# Side-chain edits in a minibinder against head decoration protein

The target is a head decoration protein from Bacilli.

Target sequence: MENRTFFAGTEVSALTTSVKLAAGQGVLRKGAVLGKVTADKTYKLVNASATDGCQVASMILAIESIDTNEAGADLDVVAYKRGIFNYNALYVANGDKVEAHQDELRAVSIYYKTDYPATVN

Starting binder sequence: SLEERKRRLEEKLDRRMDRLFLQFQKRINEIPRNAGGMSKAEVRRRIDKAGSASNRKLLAVQADMMREMAAQ

Structure prediction before any mutation:
């Protein structure tokens, strides 16, 4: 198993808040990039193809795991609203790319770095 | 090596941050369960207050990390 860290620096301090996740997303895990659904202010895994507001990234899920399909689940969870994260720890919806959301994240002071710089031949 | 030390400090940061957000998550779960007759707005205010307290601790942990990284 490769050794992987979640944070990639302290130049911008990480801060958290609580967010409410939308139900029906399956299992979300730490590092999920989240966008806010405009109509109900719940958060979903960000998806650039969405039109409900969650196409715009604004948070990073902090808790290890949550099953959003579980009946009666508490969907108020800790998320990072600011900080510097390891690129390899972040994920988005299938068919989307973390890089597509870089400017959105930077607008809310969320940054990422690669854990292993590219080797130049 | 400097790279091994940096990685160990980042792993230490990860563990300390994990403990703090787990404490905050416990408060998020407990506050609504102990709400009694509190309004939704009051529950939200208490969750926000717990988040502010957690953030003060997060800032302290990160300041400690910066000092450890600067110590040569």
């Amino acid at each position: 198993m490769e050794n992987r860290t979640f944070f990639a620096g302290t130049e911008v301090s990480a801060l958290t808040t609580s967010v409410k996740l939308a139900a029906g997303q399956g299992v979300l895990r730490k590092g999920a990039v989240l966008g806010k659904v405009t109509a109900d202010k719940t958060y979903k895994l960000v998806n650039a193809s969405a039109t409900d507001g969650c196409q715009v990234a604004s948070m990073i899920l902090a808790i290890e795991s949550i099953d959003t399909n579980e009946a009666g689940a508490d969907l108020d969870v800790v998320a990072y609203k600011r900080g510097i994260f390891n690129y390899n720890a972040l994920y988005v919806a299938n068919g989307d790319k973390v890089e597509a959301h870089q400017d959105e994240l930077r607008a809310v002071s969320i940054y990422y770095k690669t854990d292993y710089p590219a080797t130049v031949n | 090596s400097l790279e091994e030390r940096k990685r160990r400090l980042e792993e230490k940061l990860d563990r300390r941050m994990d403990r703090l957000f787990l404490q905050f998550q416990k408060r998020i779960n407990e506050i609504p369960r102990n709400a009694g007759g509190m309004s939704k707005a009051e529950v939200r205010r208490r969750i926000d207050k717990a988040g502010s307290a957690s953030n003060r601790k997060l800032l302290a942990v990160q300041a400690d990390m910066m000092r450890e990284m600067a110590a040569q």

All structures and binding outcomes described here are computed predictions, not measurements.

## Helix 1 along the target's strands and loops

Binder N29, on helix 1, only grazes target D74 and D76. How does N29L compare with the starting design, which serves as the reference?

The variant is predicted to bind worse and is set aside. It has no reliable pose, but leucine may be a poorer neighbour than a polar amide for these acidic side chains.

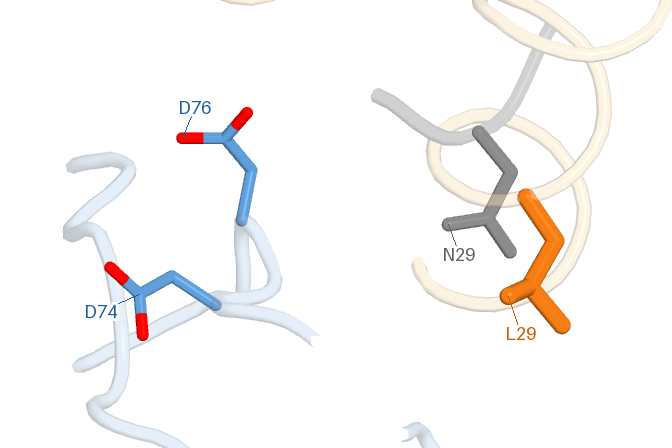
N29L is shown with the old side chain in gray, the new one in orange, and target D74 and D76 in blue. Only one of the repeated predictions is pictured each time, with dashes for its possible hydrogen bonds; a bond that most other predictions lack is treated as absent in the text.

Binder Q25 rests against target I63, V77 and V78 and hydrogen-bonds to the backbone of D76 and V78. What does Q25I do?

Predicted binding is far worse, and the binder cannot be placed with confidence. Isoleucine's side chain forms no hydrogen bonds, so the edit probably removes an anchor to the target strand. Q25 stays.

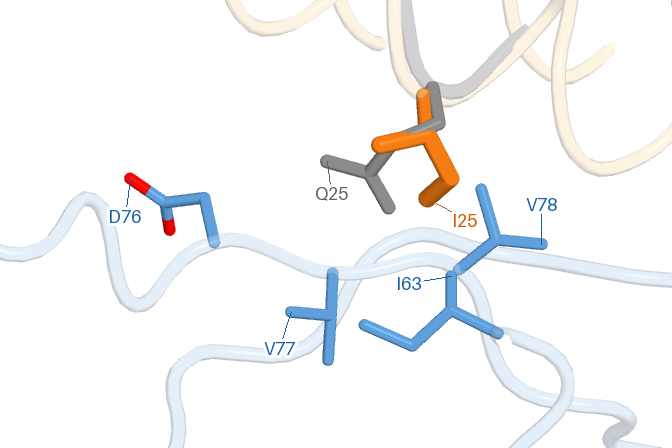
Q25I is overlaid on the reference pose beside target I63, D76, V77 and V78.

Earlier in helix 1, binder D14 touches target T5 and F6 and hydrogen-bonds to the F6 backbone. Does lengthening it with D14E matter?

The variant is predicted to bind about as well, so the reference is unchanged. Glutamate instead lies against target F7 and forms a salt bridge with K30, which may offset the contacts it gives up.

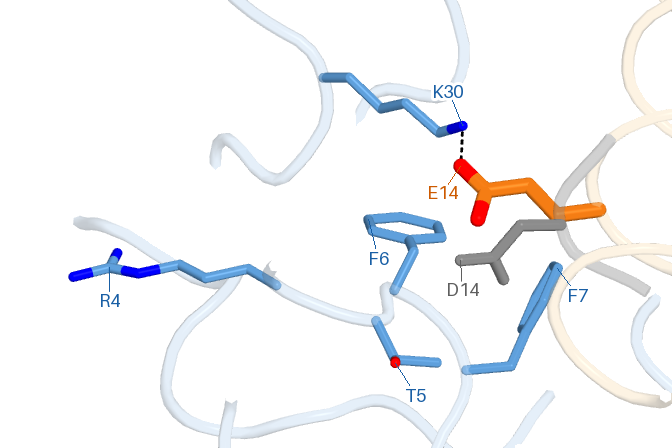
D14E appears with target R4, T5, F6, F7 and K30.

## The contact face across both helices

Binder R7 on helix 1 brushes target N3 and T5, while binder L59 on helix 2 sits against target L15. What follows from combining R7M and L59N?

Together they are predicted to bind worse, with no dependable pose, and neither is kept. Putting a polar amide against target L15 is a plausible cost, but it cannot be separated from the loss of arginine.

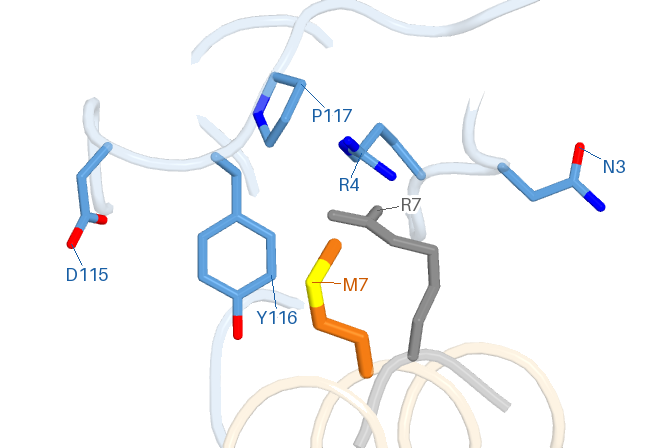
R7M is shown near target N3, R4, D115, Y116 and P117.

Binder I47, on helix 2, makes only glancing contact with target S18. How does I47R fare?

This variant is predicted to bind far worse and is dropped. No clear pose emerges, and the faint original contact does not explain so large a loss. A long, charged side chain might disturb the binder's own packing.

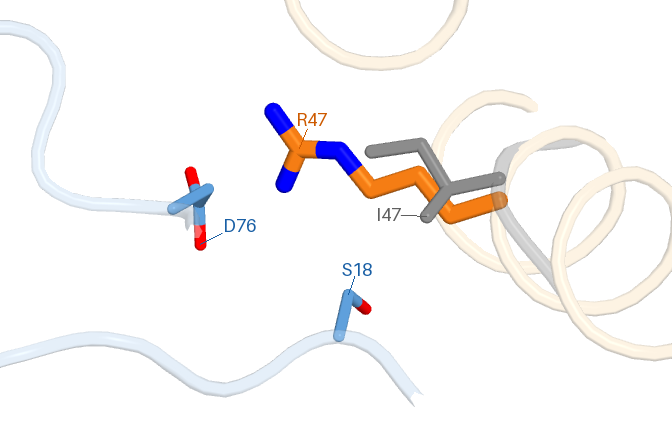
I47R is laid onto the reference pose near target S18 and D76.

On helix 1, binder M17 lies against target F7. What happens with M17L?

The prediction is far worse binding, without a trustworthy pose, so M17 remains. Both residues are hydrophobic, which suggests that shape matters: branched leucine may not fit beside the aromatic ring as flexible methionine does.

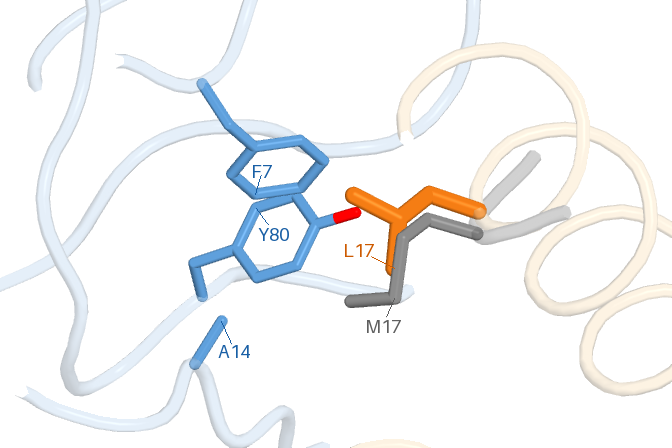
M17L is overlaid on the reference pose with target F7, A14 and Y80.

Near the end of helix 2, binder M66 contacts target T10. What is the effect of M66E?

The variant is predicted to bind better and becomes the reference. Glutamate still rests against target T10 and adds a hydrogen bond to it. The gain likely comes from giving this polar loop residue a good acceptor while preserving the packing.

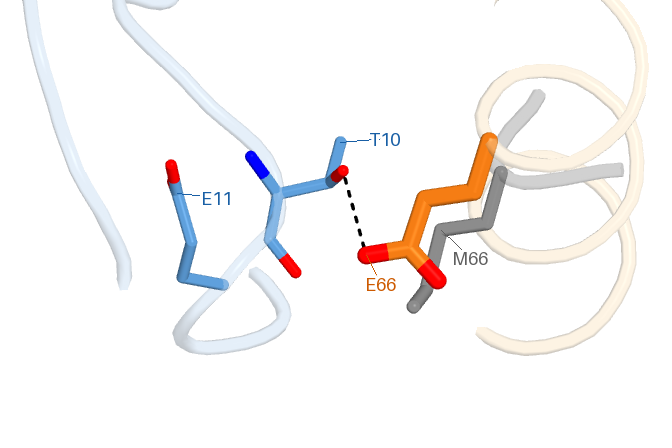
M66E is shown beside target T10 and E11.

## Around target F7, T16 and K30

With E66 in place, binder M17 still leans on target F7. How does M17D compare?

It is predicted to bind far worse and is not kept. There is no reliable pose to inspect, but short, charged aspartate probably loses the hydrophobic contact and is costly to bury beside a phenyl ring.

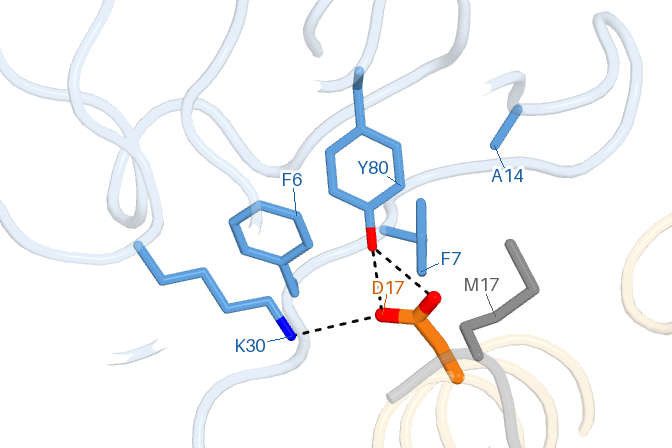
M17D appears among target F6, F7, A14, K30 and Y80.

One helical turn away, binder L13 only skims target F7 and T10 in this reference. What does L13V change?

Binding is predicted to be far worse, so L13 stays. Valine makes no lasting target contact, although binder F21 gains one with target Y80. The contacts hardly explain the size of the loss; valine's shorter reach and lower helix propensity may both contribute.

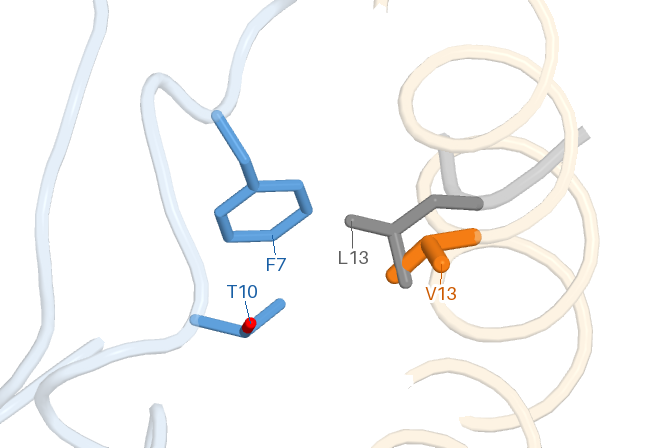
L13V is shown with target F7 and T10.

Binder N55, on helix 2, sits against target L15 and hydrogen-bonds to both the backbone and side chain of T16. What happens when N55Q extends it by one carbon?

The variant is predicted to bind far worse, lacks a settled pose and is discarded. Because the amide is retained, the likely problem is geometry: the extra length could move it out of register with target T16.

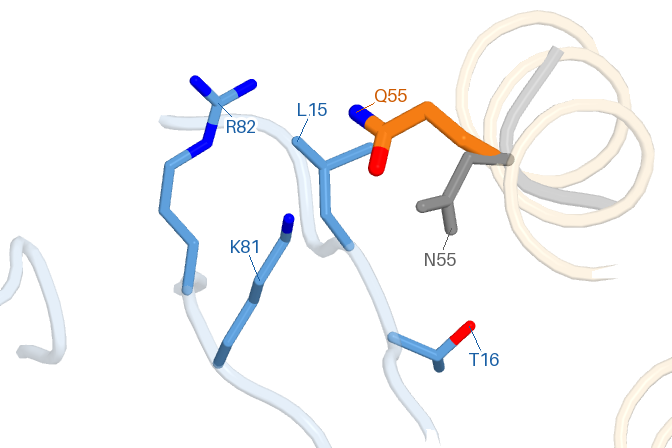
N55Q is laid onto the reference pose near target L15, T16, K81 and R82.

Binder D18, on helix 1, forms a salt bridge with target K30. How does D18W fare?

Far worse binding is predicted, and D18 is retained. The pose is uncertain, but tryptophan cannot supply the charge pair, and its bulk may also crowd the target loop.

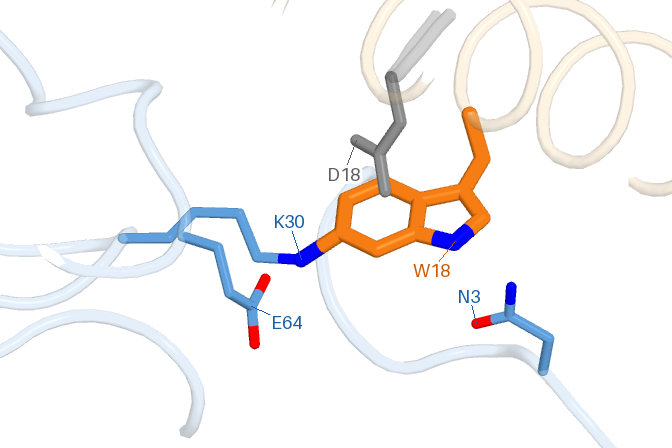
D18W appears with target N3, K30 and E64.

What does M17L do to the binder's partner for target F7 now that the reference carries E66?

Once again the variant is predicted to bind far worse, with no dependable pose, and is dropped. The added hydrogen bond on helix 2 apparently cannot compensate for leucine here.

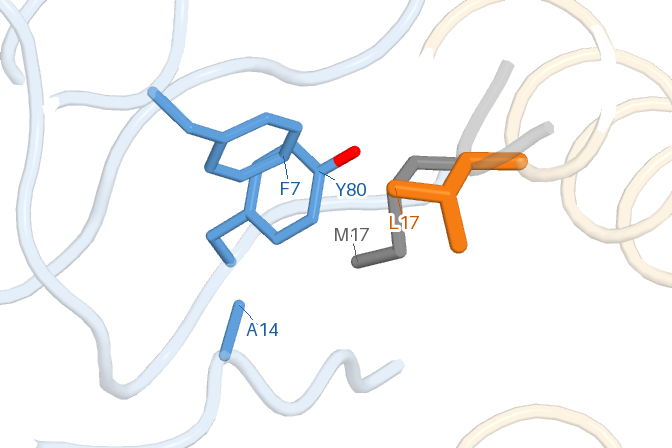
M17L is superimposed on the reference pose beside target F7, A14 and Y80.

Binder M17 and L59 rest against target F7 and L15, respectively. What results from pairing M17F with L59H?

The pair is predicted to bind far worse, and neither edit is carried forward. Binder F17 still meets target F7, but H59 only brushes target S13, A14 and L15. Elsewhere, binder F21, F24 and Q25 lose their packing with target I63, T17 and V78, respectively. Binder E10 gains a hydrogen bond to target Y116, F21 reaches target T16, and D18 comes near the like charge of target E64. This suggests an unfavorable shift of the whole interface, which cannot be assigned to either edit alone.

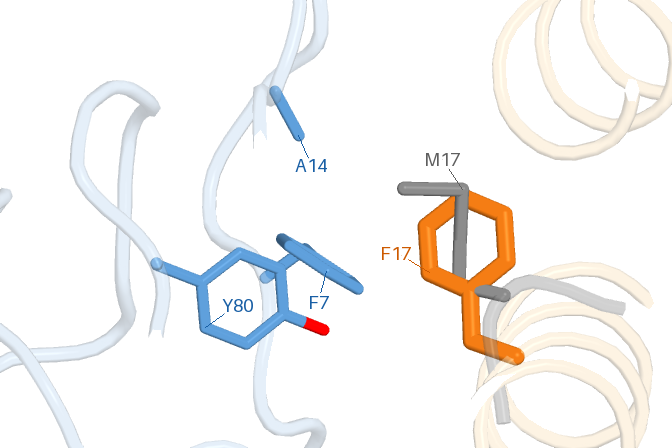
M17F is shown with target F7, A14 and Y80.

What if the binder's methionine against target F7 becomes tryptophan, through M17W alone?

This variant is predicted to bind far worse and cannot be placed reliably, so the reference stands. The indole may be too bulky. Taken with leucine and aspartate, it suggests that the site prefers a slender, flexible hydrophobic chain.

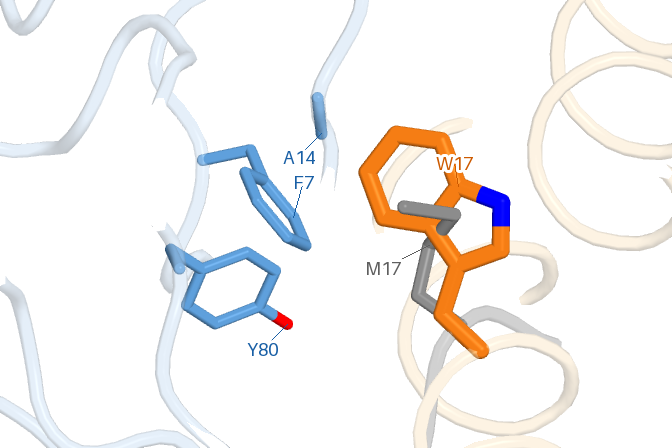
M17W appears beside target F7, A14 and Y80.

## Along helix 1 and the tip of helix 2

In the middle of helix 1, binder F21 presses against target A62 and I63. What does F21V do?

The variant is predicted to bind far better and becomes the reference, carrying V21 and E66. Valine keeps the contacts with target A62 and I63 and adds V78. A smaller hydrophobic group probably lets the helix settle more snugly on this patch.

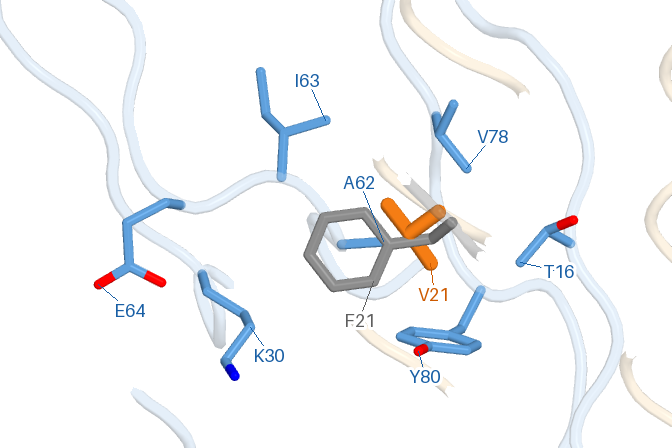
F21V is shown among target T16, K30, A62, I63, E64, V78 and Y80.

Neither binder P32 on helix 1 nor M65 on helix 2 touches the target consistently. How do P32N and M65H fare together?

Predicted binding is better, and both edits join the reference. Binder N32 lies against target D74 and hydrogen-bonds to D74 and D76, while H65 just grazes target T10. Binder I28 loses its contact with target S18. The new hydrogen bonds are a plausible reason for the gain, as is removing proline from a helix, but no variant isolates either edit.

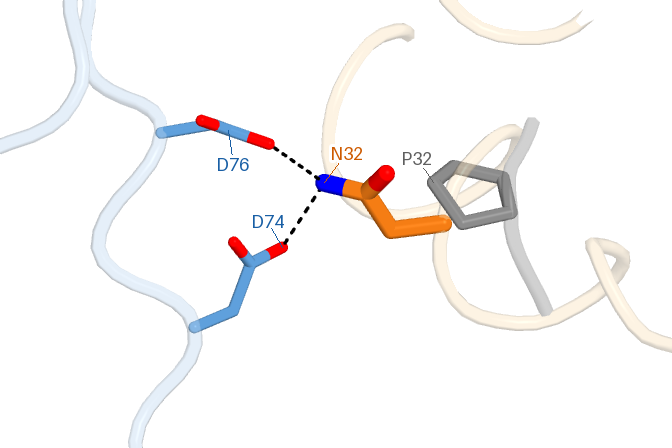
P32N appears with target D74 and D76.

Binder D14 still touches target T5 and F6 and hydrogen-bonds to the F6 backbone. Does removing its charge with D14Q matter?

Predicted binding is essentially unchanged, and D14 stays. Glutamine no longer rests on target T5 but keeps the packing and backbone hydrogen bond at F6, suggesting that a negative charge is not required here.

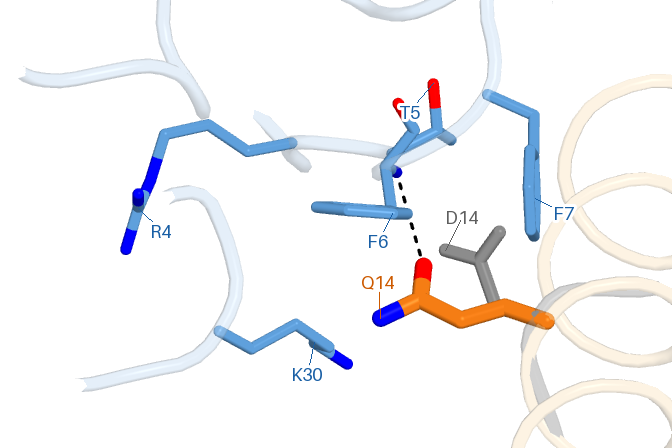
D14Q is shown with target R4, T5, F6, F7 and K30.

## The whole interface

The best design carries F21V, P32N, M65H and M66E. It is predicted to bind far better than the start, and its interface is modelled with confidence.

Final binder sequence: SLEERKRRLEEKLDRRMDRLVLQFQKRINEINRNAGGMSKAEVRRRIDKAGSASNRKLLAVQADHEREMAAQ

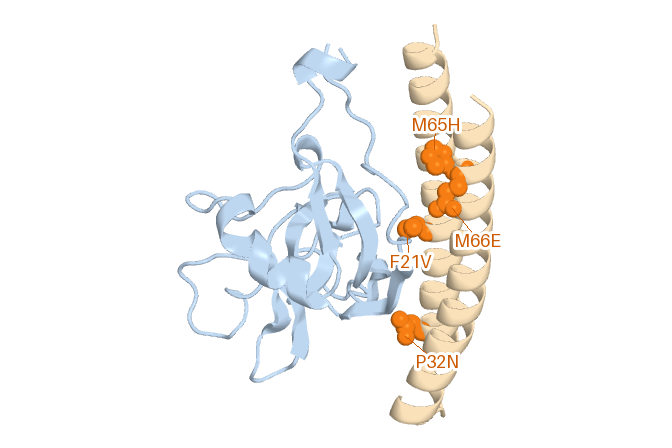
The final complex shows the target in pale blue and the binder in pale orange, with side chains that differ from the start as orange spheres.

On binder helix 1, the predictions favor leucine at 13 and methionine at 17 against target F7, and aspartate at 18 opposite target K30. They prefer compact valine to phenylalanine at 21, facing target A62, I63 and V78. Binder F24 and I28 add packing along the target strands, while Q25 supplies an amide for the backbone of target D76 and V78. Near acidic target D74 and D76, asparagine is favored at binder positions 29 and 32, though N32 is tested only alongside H65. Binder position 14 accepts aspartate, glutamate or glutamine.

On helix 2, the predictions favor asparagine at 55 for hydrogen bonds to target T16, and glutamate at 66 for target T10. Between them, binder L58 and L59 cover target T16 and L15, and Q62 bonds to the backbone of target A14.

The predictions disfavor hydrophobic replacements for binder Q25, D18 or N29, lengthening N55, shortening L13, arginine at 47, and every tested replacement of M17. Polar residues at binder position 59 also look risky, although they appear only in paired edits.